# Editing an antibody against a GIY-YIG domain protein

The target is a GIY-YIG domain-containing protein from the Patescibacteria group.

Target sequence: MYYVYIIKLSNNLLYTGRSDNLTRRMLEHNRGKVKATKNYRPIKLIYYEAFCVKLDTIRREKYLKTTQGKRMIKLMLKESIK

Starting antibody Fv, with heavy (HC) and light (LC) chains each numbered sequentially: VH: DVQLQESGPSLVKPSQTLSLTCSVTGDSIRYDFWSWIRKFPGNRLEYMGYVWLGGETKYNPSLKSRISITRDTSKNQYYLDLNSVTTEDTATYYCANLQRDYWGQGTLVTVSA VL: DIVLTQSPATLSVTPGNSVSLSCRASQSVEDYLHWYQQKSHESPRLLIKFASELASGIPSRFSGSGSGTDFTLSINSVETEDFGMYFCQQLNSEPFTFGGGTKLEIK

A model of the two together, with the target as the first chain:
């Protein structure tokens, strides 16, 4: 399975990514190996989606990083963000 | 100041279910993966499994259908149930969060007639 | 399951000497390998995270090296409080297995 995920950073902002191994990816974030998130640890996984095909995951991640995608995330995860 | 505390019976009879609670203070179990690990007499450690976001679990195949790990986010507790125990399940049981290096103090459970 | 083989099973050392403990994985775990110390009646104490990163509060006489399948924990100038069990654990893939341990004892 291939995953698109959303994490909450220590500054309360969100980061969207993809991985084929979520538990390992969370360890990478918290150990500071991901440049985009290393200064905002600890991170918390709040949402993920699973896909059978990697290309669908890539397309989904790209959408979620757009302005429209970010607005959808804030509505979808309204309580998780709090 | 995060604390993990195991609780439950110290003696269980063969064929019964071993049930333990991990009580967590100082952090929410809603996030991360939360593990059970045991140490046998003779100093062998075994990773048993975890519970994670949405109640998803991953178990060591060696424990197959005997293990269940559940959680109650309103109590900030997670649980181990190990069915059909034998004397070979005698061990010290730990709850742990391996993402943040949190460990409980451990609780010895003896399985004997 | 990834099997971690620790050697030697027992290591006798005179305090003040340096030692190295080995952990070998049955397949690559990259650098997703932790080292723990465990004394009698205590929970495991994280010494080295991710093969080479010293954990918080751990003395600098401890160090780790390796990646892939071969890993080493080094203790420079062993002190009396260092005697006990040492375990490696891989976090590359579930189940997050442990090695069989090395007992460090006074010679």
């Amino acid at each position: 399975m291939y995953y698109v995920y959303i994490i909450k950073l220590s500054n309360n902002l969100l980061y969207t990514g993809r991985s084929d191994n979520l538990t390992r990816r969370m360890l990478e974030h918290n150990r500071g190996k991901v440049k985009a998130t290393k200064n905002y640890r600890p991170i918390k996984l709040i949402y993920y989606e699973a896909f059978c095909v990697k290309l669908d995951t890539i397309r989904r991640e790209k959408y979620l990083k757009t302005t429209q995608g970010k607005r959808m995330i804030k509505l979808m995860l309204k309580e998780s963000i709090k | 100041d995060v604390q993990l505390q195991e609780s439950g019976p110290s003696l269980v009879k063969p064929s019964q279910t071993l049930s333990l609670t991990c009580s967590v203070t100082g952090d929410s179990i809603r996030y991360d993966f939360w593990s059970w690990i045991r140490k046998f007499p003779g100093n062998r450690l075994e990773y048993m499994g975890y519970v994670w976001l949405g109640g998803e679990t991953k178990y060591n195949p060696s424990l197959k259908s005997r293990i269940s790990i559940t959680r109650d986010t309103s109590k900030n507790q997670y649980y181990l149930d190990l069915n059909s125990v034998t004397t070979e399940d005698t061990a010290t049981y730990y709850c742990a969060n391996l993402q943040r290096d949190y460990w409980g103090q451990g609780t010895l459970v003896t399985v004997s007639a | 399951d990834i099997v971690l083989t620790q050697s030697p099973a027992t290591l006798s050392v005179t305090p003040g000497n340096s030692v190295s403990l080995s952990c070998r994985a049955s397949q690559s775990v990259e650098d997703y390998l932790h080292w723990y110390q465990q004394k009698s009646h205590e929970s495991p104490r994280l010494l080295i995270k991710f093969a080479s990163e010293l954990a918080s509060g751990i003395p600098s006489r401890f160090s780790g090296s390796g990646s892939g399948t071969d890993f080493t924990l080094s203790i420079n100038s062993v002190e009396t409080e260092d005697f006990g069990m040492y375990f490696c654990q891989q976090l590359n893939s579930e189940p997050f297995t442990f090695g069989g341990g090395t007992k460090l004892e006074i010679k």

All structures here are computer models, and their effects on binding are predicted rather than measured.

## HC Y31Q

HC Tyr31, in CDR-H1, rests against Lys44 and Ile46 on a target strand. Is Y31Q predicted to make a better, worse or equivalent binder?

A far worse one. The model cannot place this variant reliably, so there are no new contacts to inspect. A flexible, polar glutamine is probably a poor substitute for a flat ring lying against isoleucine and the hydrocarbon stem of lysine.

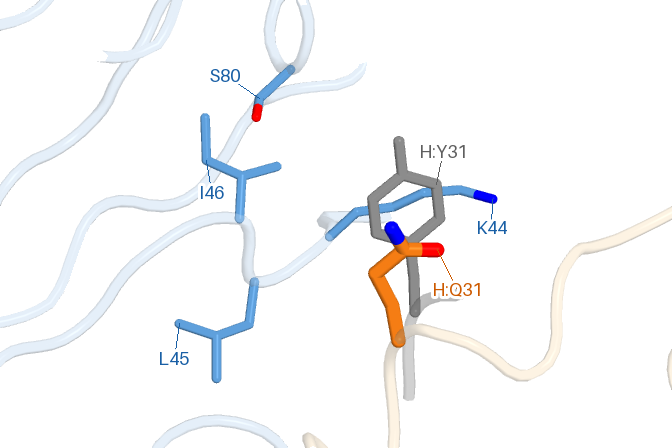
HC Y31Q beside target Lys44, Leu45, Ile46 and Ser80, with the old side chain gray, the new one orange and target residues blue. Each close-up shows one of several predicted models, with close polar atoms joined by dashes; the text counts only contacts that most of the models share.

## HC Y31L

Y31L puts leucine in place of the same tyrosine over target Lys44 and Ile46. Is this variant expected to outperform the template, the best design so far?

No, it falls far behind, again without a dependable bound structure. Leucine is hydrophobic, so greasiness alone seems insufficient here. The ring's shape may matter too.

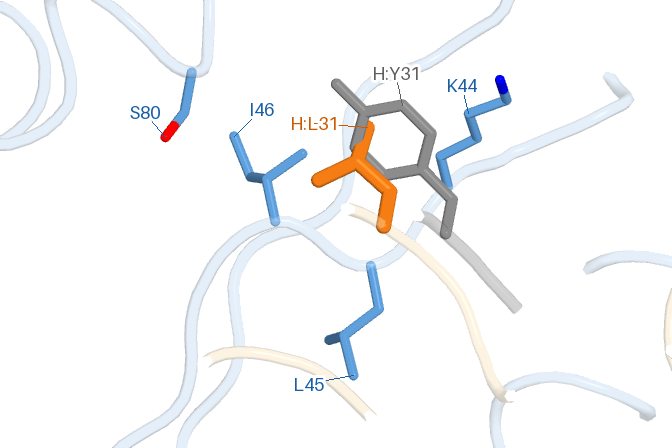
HC Y31L near target Lys44, Leu45, Ile46 and Ser80.

## LC Y32L

LC Tyr32, in CDR-L1, lies against Arg24, Leu27 and Glu28 on a target helix and hydrogen bonds to Glu28. Does Y32L bind more tightly in the model?

No, predicted binding is much weaker, and the docking is uncertain. Tyrosine offers this mixed patch both a broad face and a hydroxyl, and leucine's lack of either probably explains the drop.

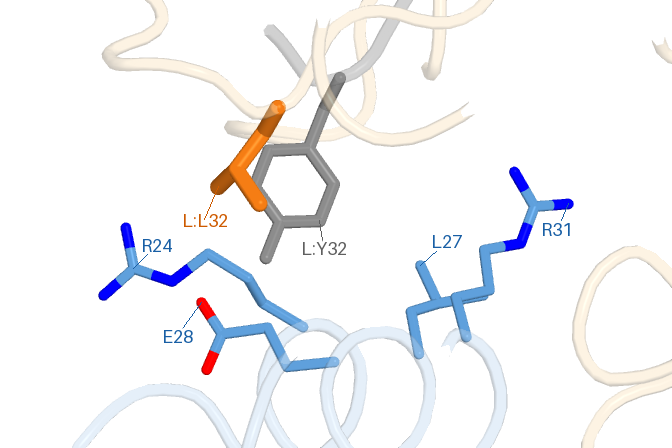
LC Y32L with target Arg24, Leu27, Glu28 and Arg31.

## HC L53P

HC Leu53, in CDR-H2, touches the target stretch from Leu45 to Tyr48. Does L53P help or hurt predicted binding?

It helps greatly, and this variant becomes the template. Pro53 keeps the Leu45 contact, and its backbone hydrogen bonds to Tyr48.

Its neighbors shift too. HC Phe33 reaches target Met26, HC Trp52 trades Thr23 and Leu45 for Tyr3, and a hydrogen bond to Thr23 passes from LC Glu94 to HC Tyr50. Proline restricts the backbone, so it may hold the loop in a better-fitting shape.

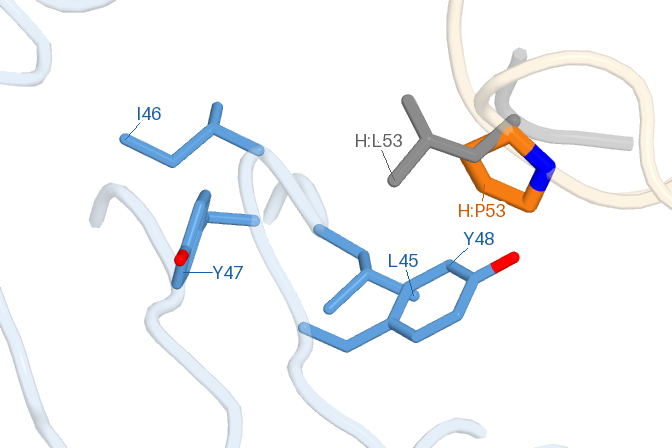
HC L53P alongside target Leu45, Ile46, Tyr47 and Tyr48.

## HC F33D and LC F50S

HC Phe33, in CDR-H1, sits against target Thr23, Met26 and Leu45, while LC Phe50, in CDR-L2, meets Leu27 and Arg31. Do F33D and F50S together give a better, worse or equivalent predicted binder?

A much worse one, with no convincing model of the complex. Both rings give way to small polar groups, and aspartate brings a charge to a largely nonpolar patch. Either edit could be responsible.

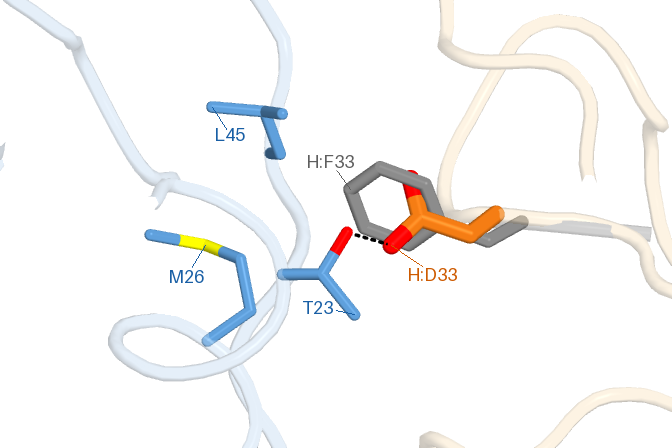
HC F33D near target Thr23, Met26 and Leu45.

## HC L98F

HC Leu98, in CDR-H3, only grazes target Leu27. Is L98F predicted to outperform the template?

No, they perform alike, and the template stays. Phe98 settles against Thr23 and Leu27, and HC Pro53 makes side-chain contact with Tyr48. The ring fits, but the contacts do not explain why it brings no gain.

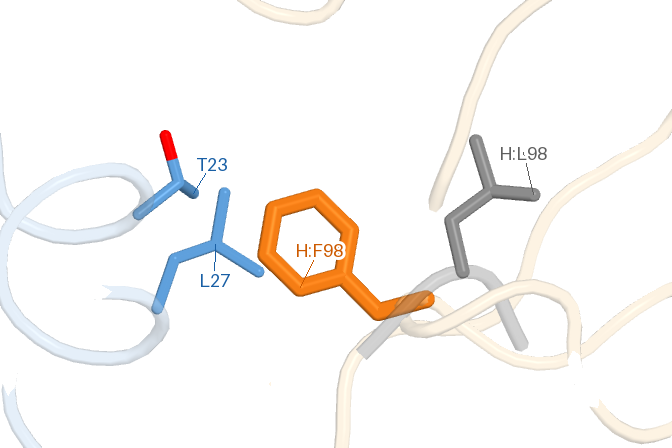
HC L98F with target Thr23 and Leu27.

## HC Y50I

HC Tyr50, in CDR-H2, both touches and hydrogen bonds to target Thr23. Is the Y50I variant expected to bind more tightly?

Yes, and it becomes the template. Ile50 makes no lasting contact with the target, but HC Trp52 regains Thr23. The smaller side chain may let the tryptophan settle closer, which would outweigh the lost hydrogen bond.

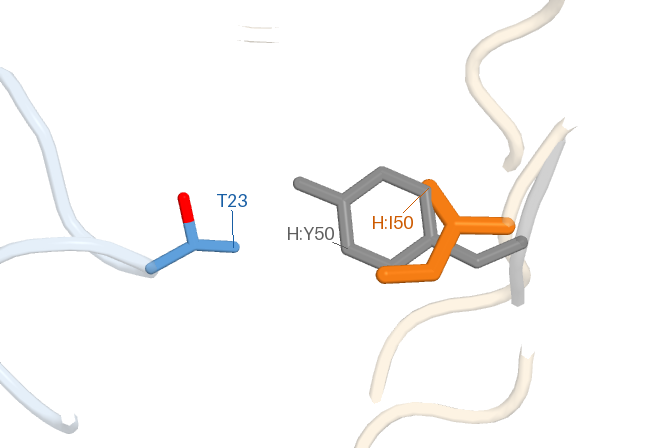
HC Y50I next to target Thr23.

## HC Y31V and LC E30A

HC Tyr31 still covers target Lys44 and Ile46, and LC Glu30, in CDR-L1, forms a salt bridge with Arg24. Does pairing Y31V with E30A help or hurt in the model?

It hurts. Val31 keeps Lys44 but loses Ile46, and Ala30 cannot make the salt bridge. A new one between HC Asp27 and target Lys44 does not compensate. Valine is probably too short to cover the strand, though the two edits' effects cannot be separated.

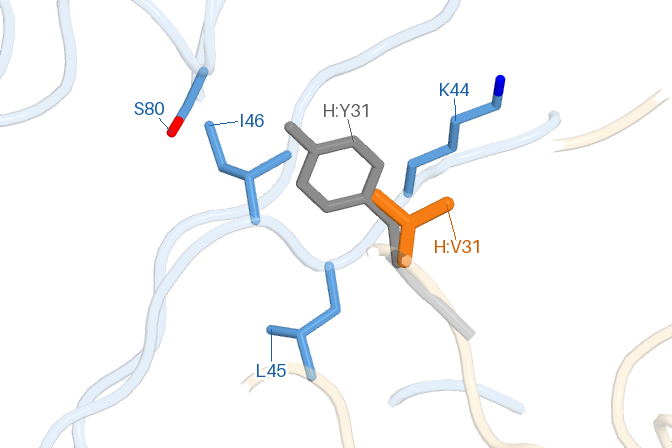
HC Y31V beside target Lys44, Leu45, Ile46 and Ser80.

## HC W52L and LC E53Y

HC Trp52 spans target Tyr3, Leu22, Thr23 and Tyr48, and LC Glu53, in CDR-L2, pairs with Arg31. With W52L and E53Y, is the predicted binder better, worse or equivalent?

Far worse. Leu52 only brushes Thr23 and Tyr48, and Tyr53 does not stay in contact with the target. The salt bridges from LC Glu30 and Asp31 also disappear, while new hydrogen bonds form around target Asn30 and Arg31.

The antibody appears to shift. That could follow from losing the large ring that bridges helix and strands, the charge that holds Arg31, or both.

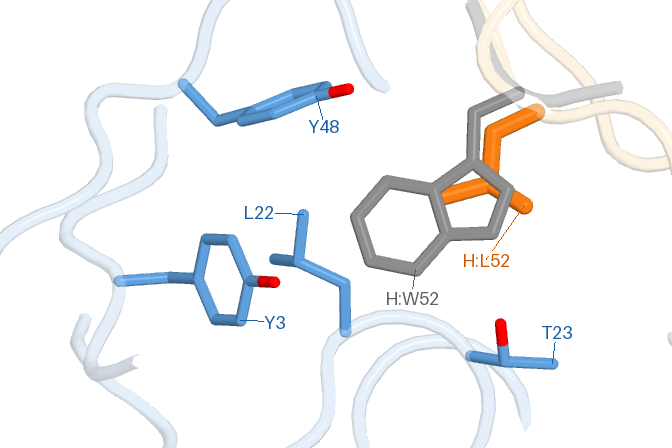
HC W52L among target Tyr3, Leu22, Thr23 and Tyr48.

## HC Y31W and LC L91R

Y31W enlarges the HC ring over target Lys44 and Ile46, and L91R replaces a leucine in the LC's CDR-L3 that touches Leu27. Is this variant predicted to outperform the template?

No, it underperforms. Trp31 keeps the old contacts and adds Ser80, but Arg91 only skims Arg24 and Leu27. HC Gln99 also loses a hydrogen bond to the Leu27 backbone. A long, positive side chain near target Arg24 is a plausible culprit, although tryptophan may share the blame.

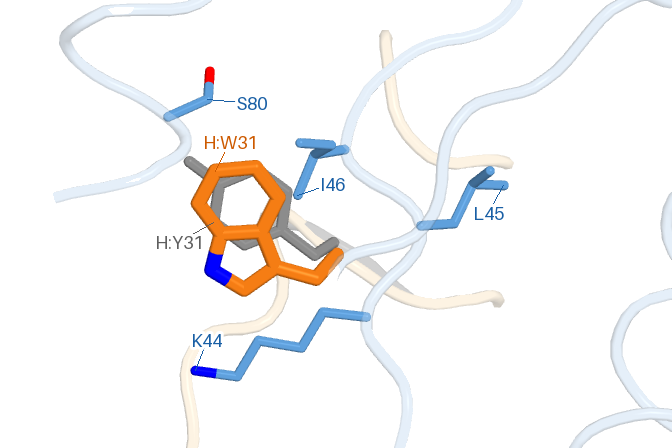
HC Y31W with target Lys44, Leu45, Ile46 and Ser80.

## HC F33L

F33L changes only the HC ring that meets target Thr23, Met26 and Leu45. Does the model expect tighter binding?

No, it expects much weaker binding and finds no trustworthy arrangement. Even a hydrophobic replacement fares badly, which suggests that this spot between helix and strand needs phenylalanine's size and flatness.

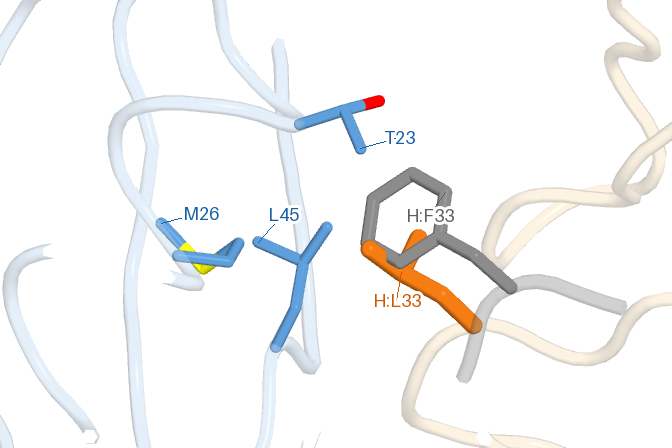
HC F33L near target Thr23, Met26 and Leu45.

## HC Y31F and HC Q99L

Y31F removes the hydroxyl from the HC ring over target Lys44 and Ile46. Q99L replaces a CDR-H3 glutamine that touches Met26 and Leu27 and hydrogen bonds to the backbone of Thr23 and Leu27. Does the pair help or hurt predicted binding?

It helps, and both edits join the template. Phe31 keeps its partners and adds Leu45. Leu99 lies against Thr23 and Leu27, with a hydrogen bond from its backbone to Asn30, while HC Glu56 loses one to Tyr48. Both edits make the interface less polar, which probably suits these surfaces, but neither can take the credit alone.

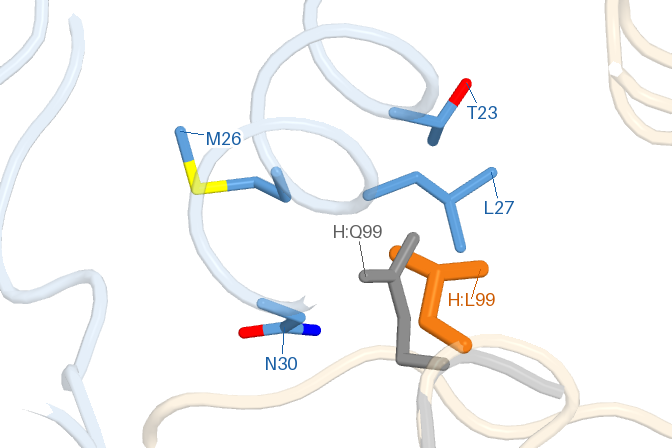
HC Q99L with target Thr23, Met26, Leu27 and Asn30.

## LC L91V and LC F96N

In CDR-L3, LC Leu91 touches target Leu27 and LC Phe96 touches Thr23. Are L91V and F96N predicted to give a better, worse or equivalent binder?

A far worse one. Val91 still reaches Leu27, but Asn96 falls out of contact. HC Phe33, Trp52 and Leu99 all stop nestling against Thr23, although Trp52 gains a hydrogen bond to it. Phe96 may support the whole cluster around Thr23, making F96N the likelier cause.

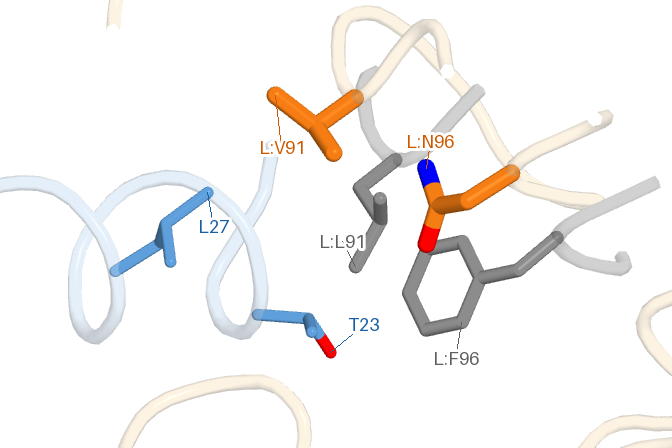
LC L91V and F96N with target Thr23 and Leu27.

## HC R100G and LC Y32N

HC Arg100, in CDR-H3, hydrogen bonds to the backbone of Ile43 in a target loop, and LC Tyr32 covers Arg24, Leu27 and Glu28. Is a variant with R100G and Y32N expected to outperform the template?

No, it does far worse. Gly100 loses the hydrogen bond, Asn32 makes only glancing contact with Arg24, and HC Leu99 slips off Thr23 and Leu27. Since Y32L alone was also costly, removing the tyrosine may be explanation enough. Arg100's share remains uncertain.

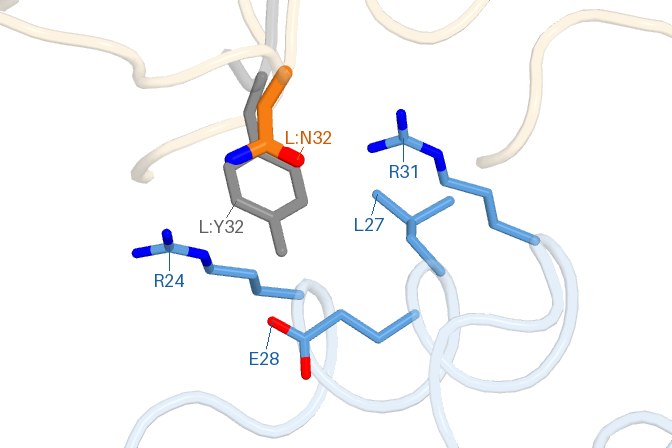
LC Y32N near target Arg24, Leu27, Glu28 and Arg31.

## LC L91N and LC N92Q

LC Leu91 rests on target Leu27. Its neighbor Asn92 hydrogen bonds to Arg24 and, through its backbone, to Asn21. Do L91N and N92Q tighten predicted binding?

No, it is essentially unchanged, and the template stays. Both new residues keep the old contacts, perhaps because asparagine is near leucine in size and glutamine retains an amide. HC Gly54 gains a backbone hydrogen bond to target Tyr48, while LC Glu30 loses its salt bridge to Arg24.

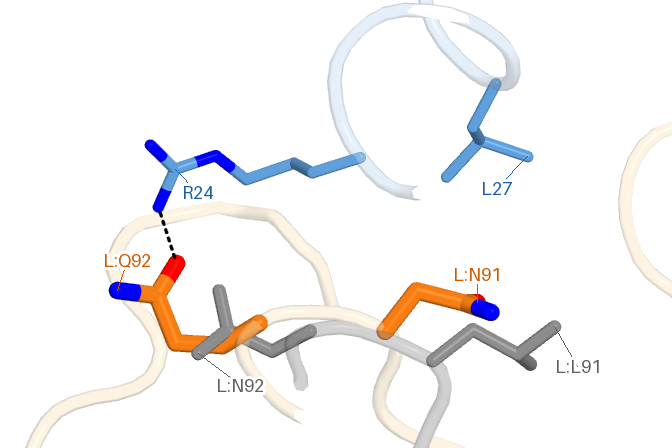
LC L91N and N92Q beside target Arg24 and Leu27.

## The resulting design

The best design carries HC Y31F, Y50I, L53P and Q99L, with the LC unchanged. It is predicted to bind far better than the start, through a confidently modelled interface.

Its sequence: VH: DVQLQESGPSLVKPSQTLSLTCSVTGDSIRFDFWSWIRKFPGNRLEYMGIVWPGGETKYNPSLKSRISITRDTSKNQYYLDLNSVTTEDTATYYCANLLRDYWGQGTLVTVSA VL: DIVLTQSPATLSVTPGNSVSLSCRASQSVEDYLHWYQQKSHESPRLLIKFASELASGIPSRFSGSGSGTDFTLSINSVETEDFGMYFCQQLNSEPFTFGGGTKLEIK

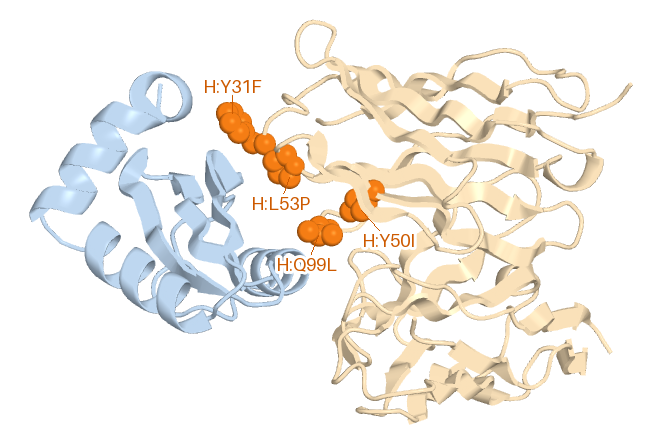
The final complex, with the target pale blue, the binder pale orange and side chains that differ from the start as orange spheres.

## What this target wants

The predictions favor aromatic rings across the target's helix and adjoining strands. Phenylalanine suits HC 31 over Lys44 to Ile46, and HC 33 against Thr23, Met26 and Leu45. Tyrosine suits LC 32 over Arg24, Leu27 and Glu28. HC Trp52, LC Phe50 and LC Phe96 also look worth keeping, though each was changed only alongside another edit.

Around those rings, the models favor proline at HC 53, isoleucine over tyrosine at HC 50 and, together with Phe31, leucine at HC 99 against Thr23 and Leu27. LC Glu30, Asp31 and Glu53 supply negative charge for target Arg24 and Arg31, and HC Arg100 holds the Ile43 backbone, but their individual worth is untested. HC 98 and LC 91 and 92 tolerate some change.

The predictions argue most strongly against swapping the key rings for smaller side chains, even hydrophobic ones, and more tentatively against positive charge at LC 91. An added contact or hydrogen bond does not by itself make a better predicted binder.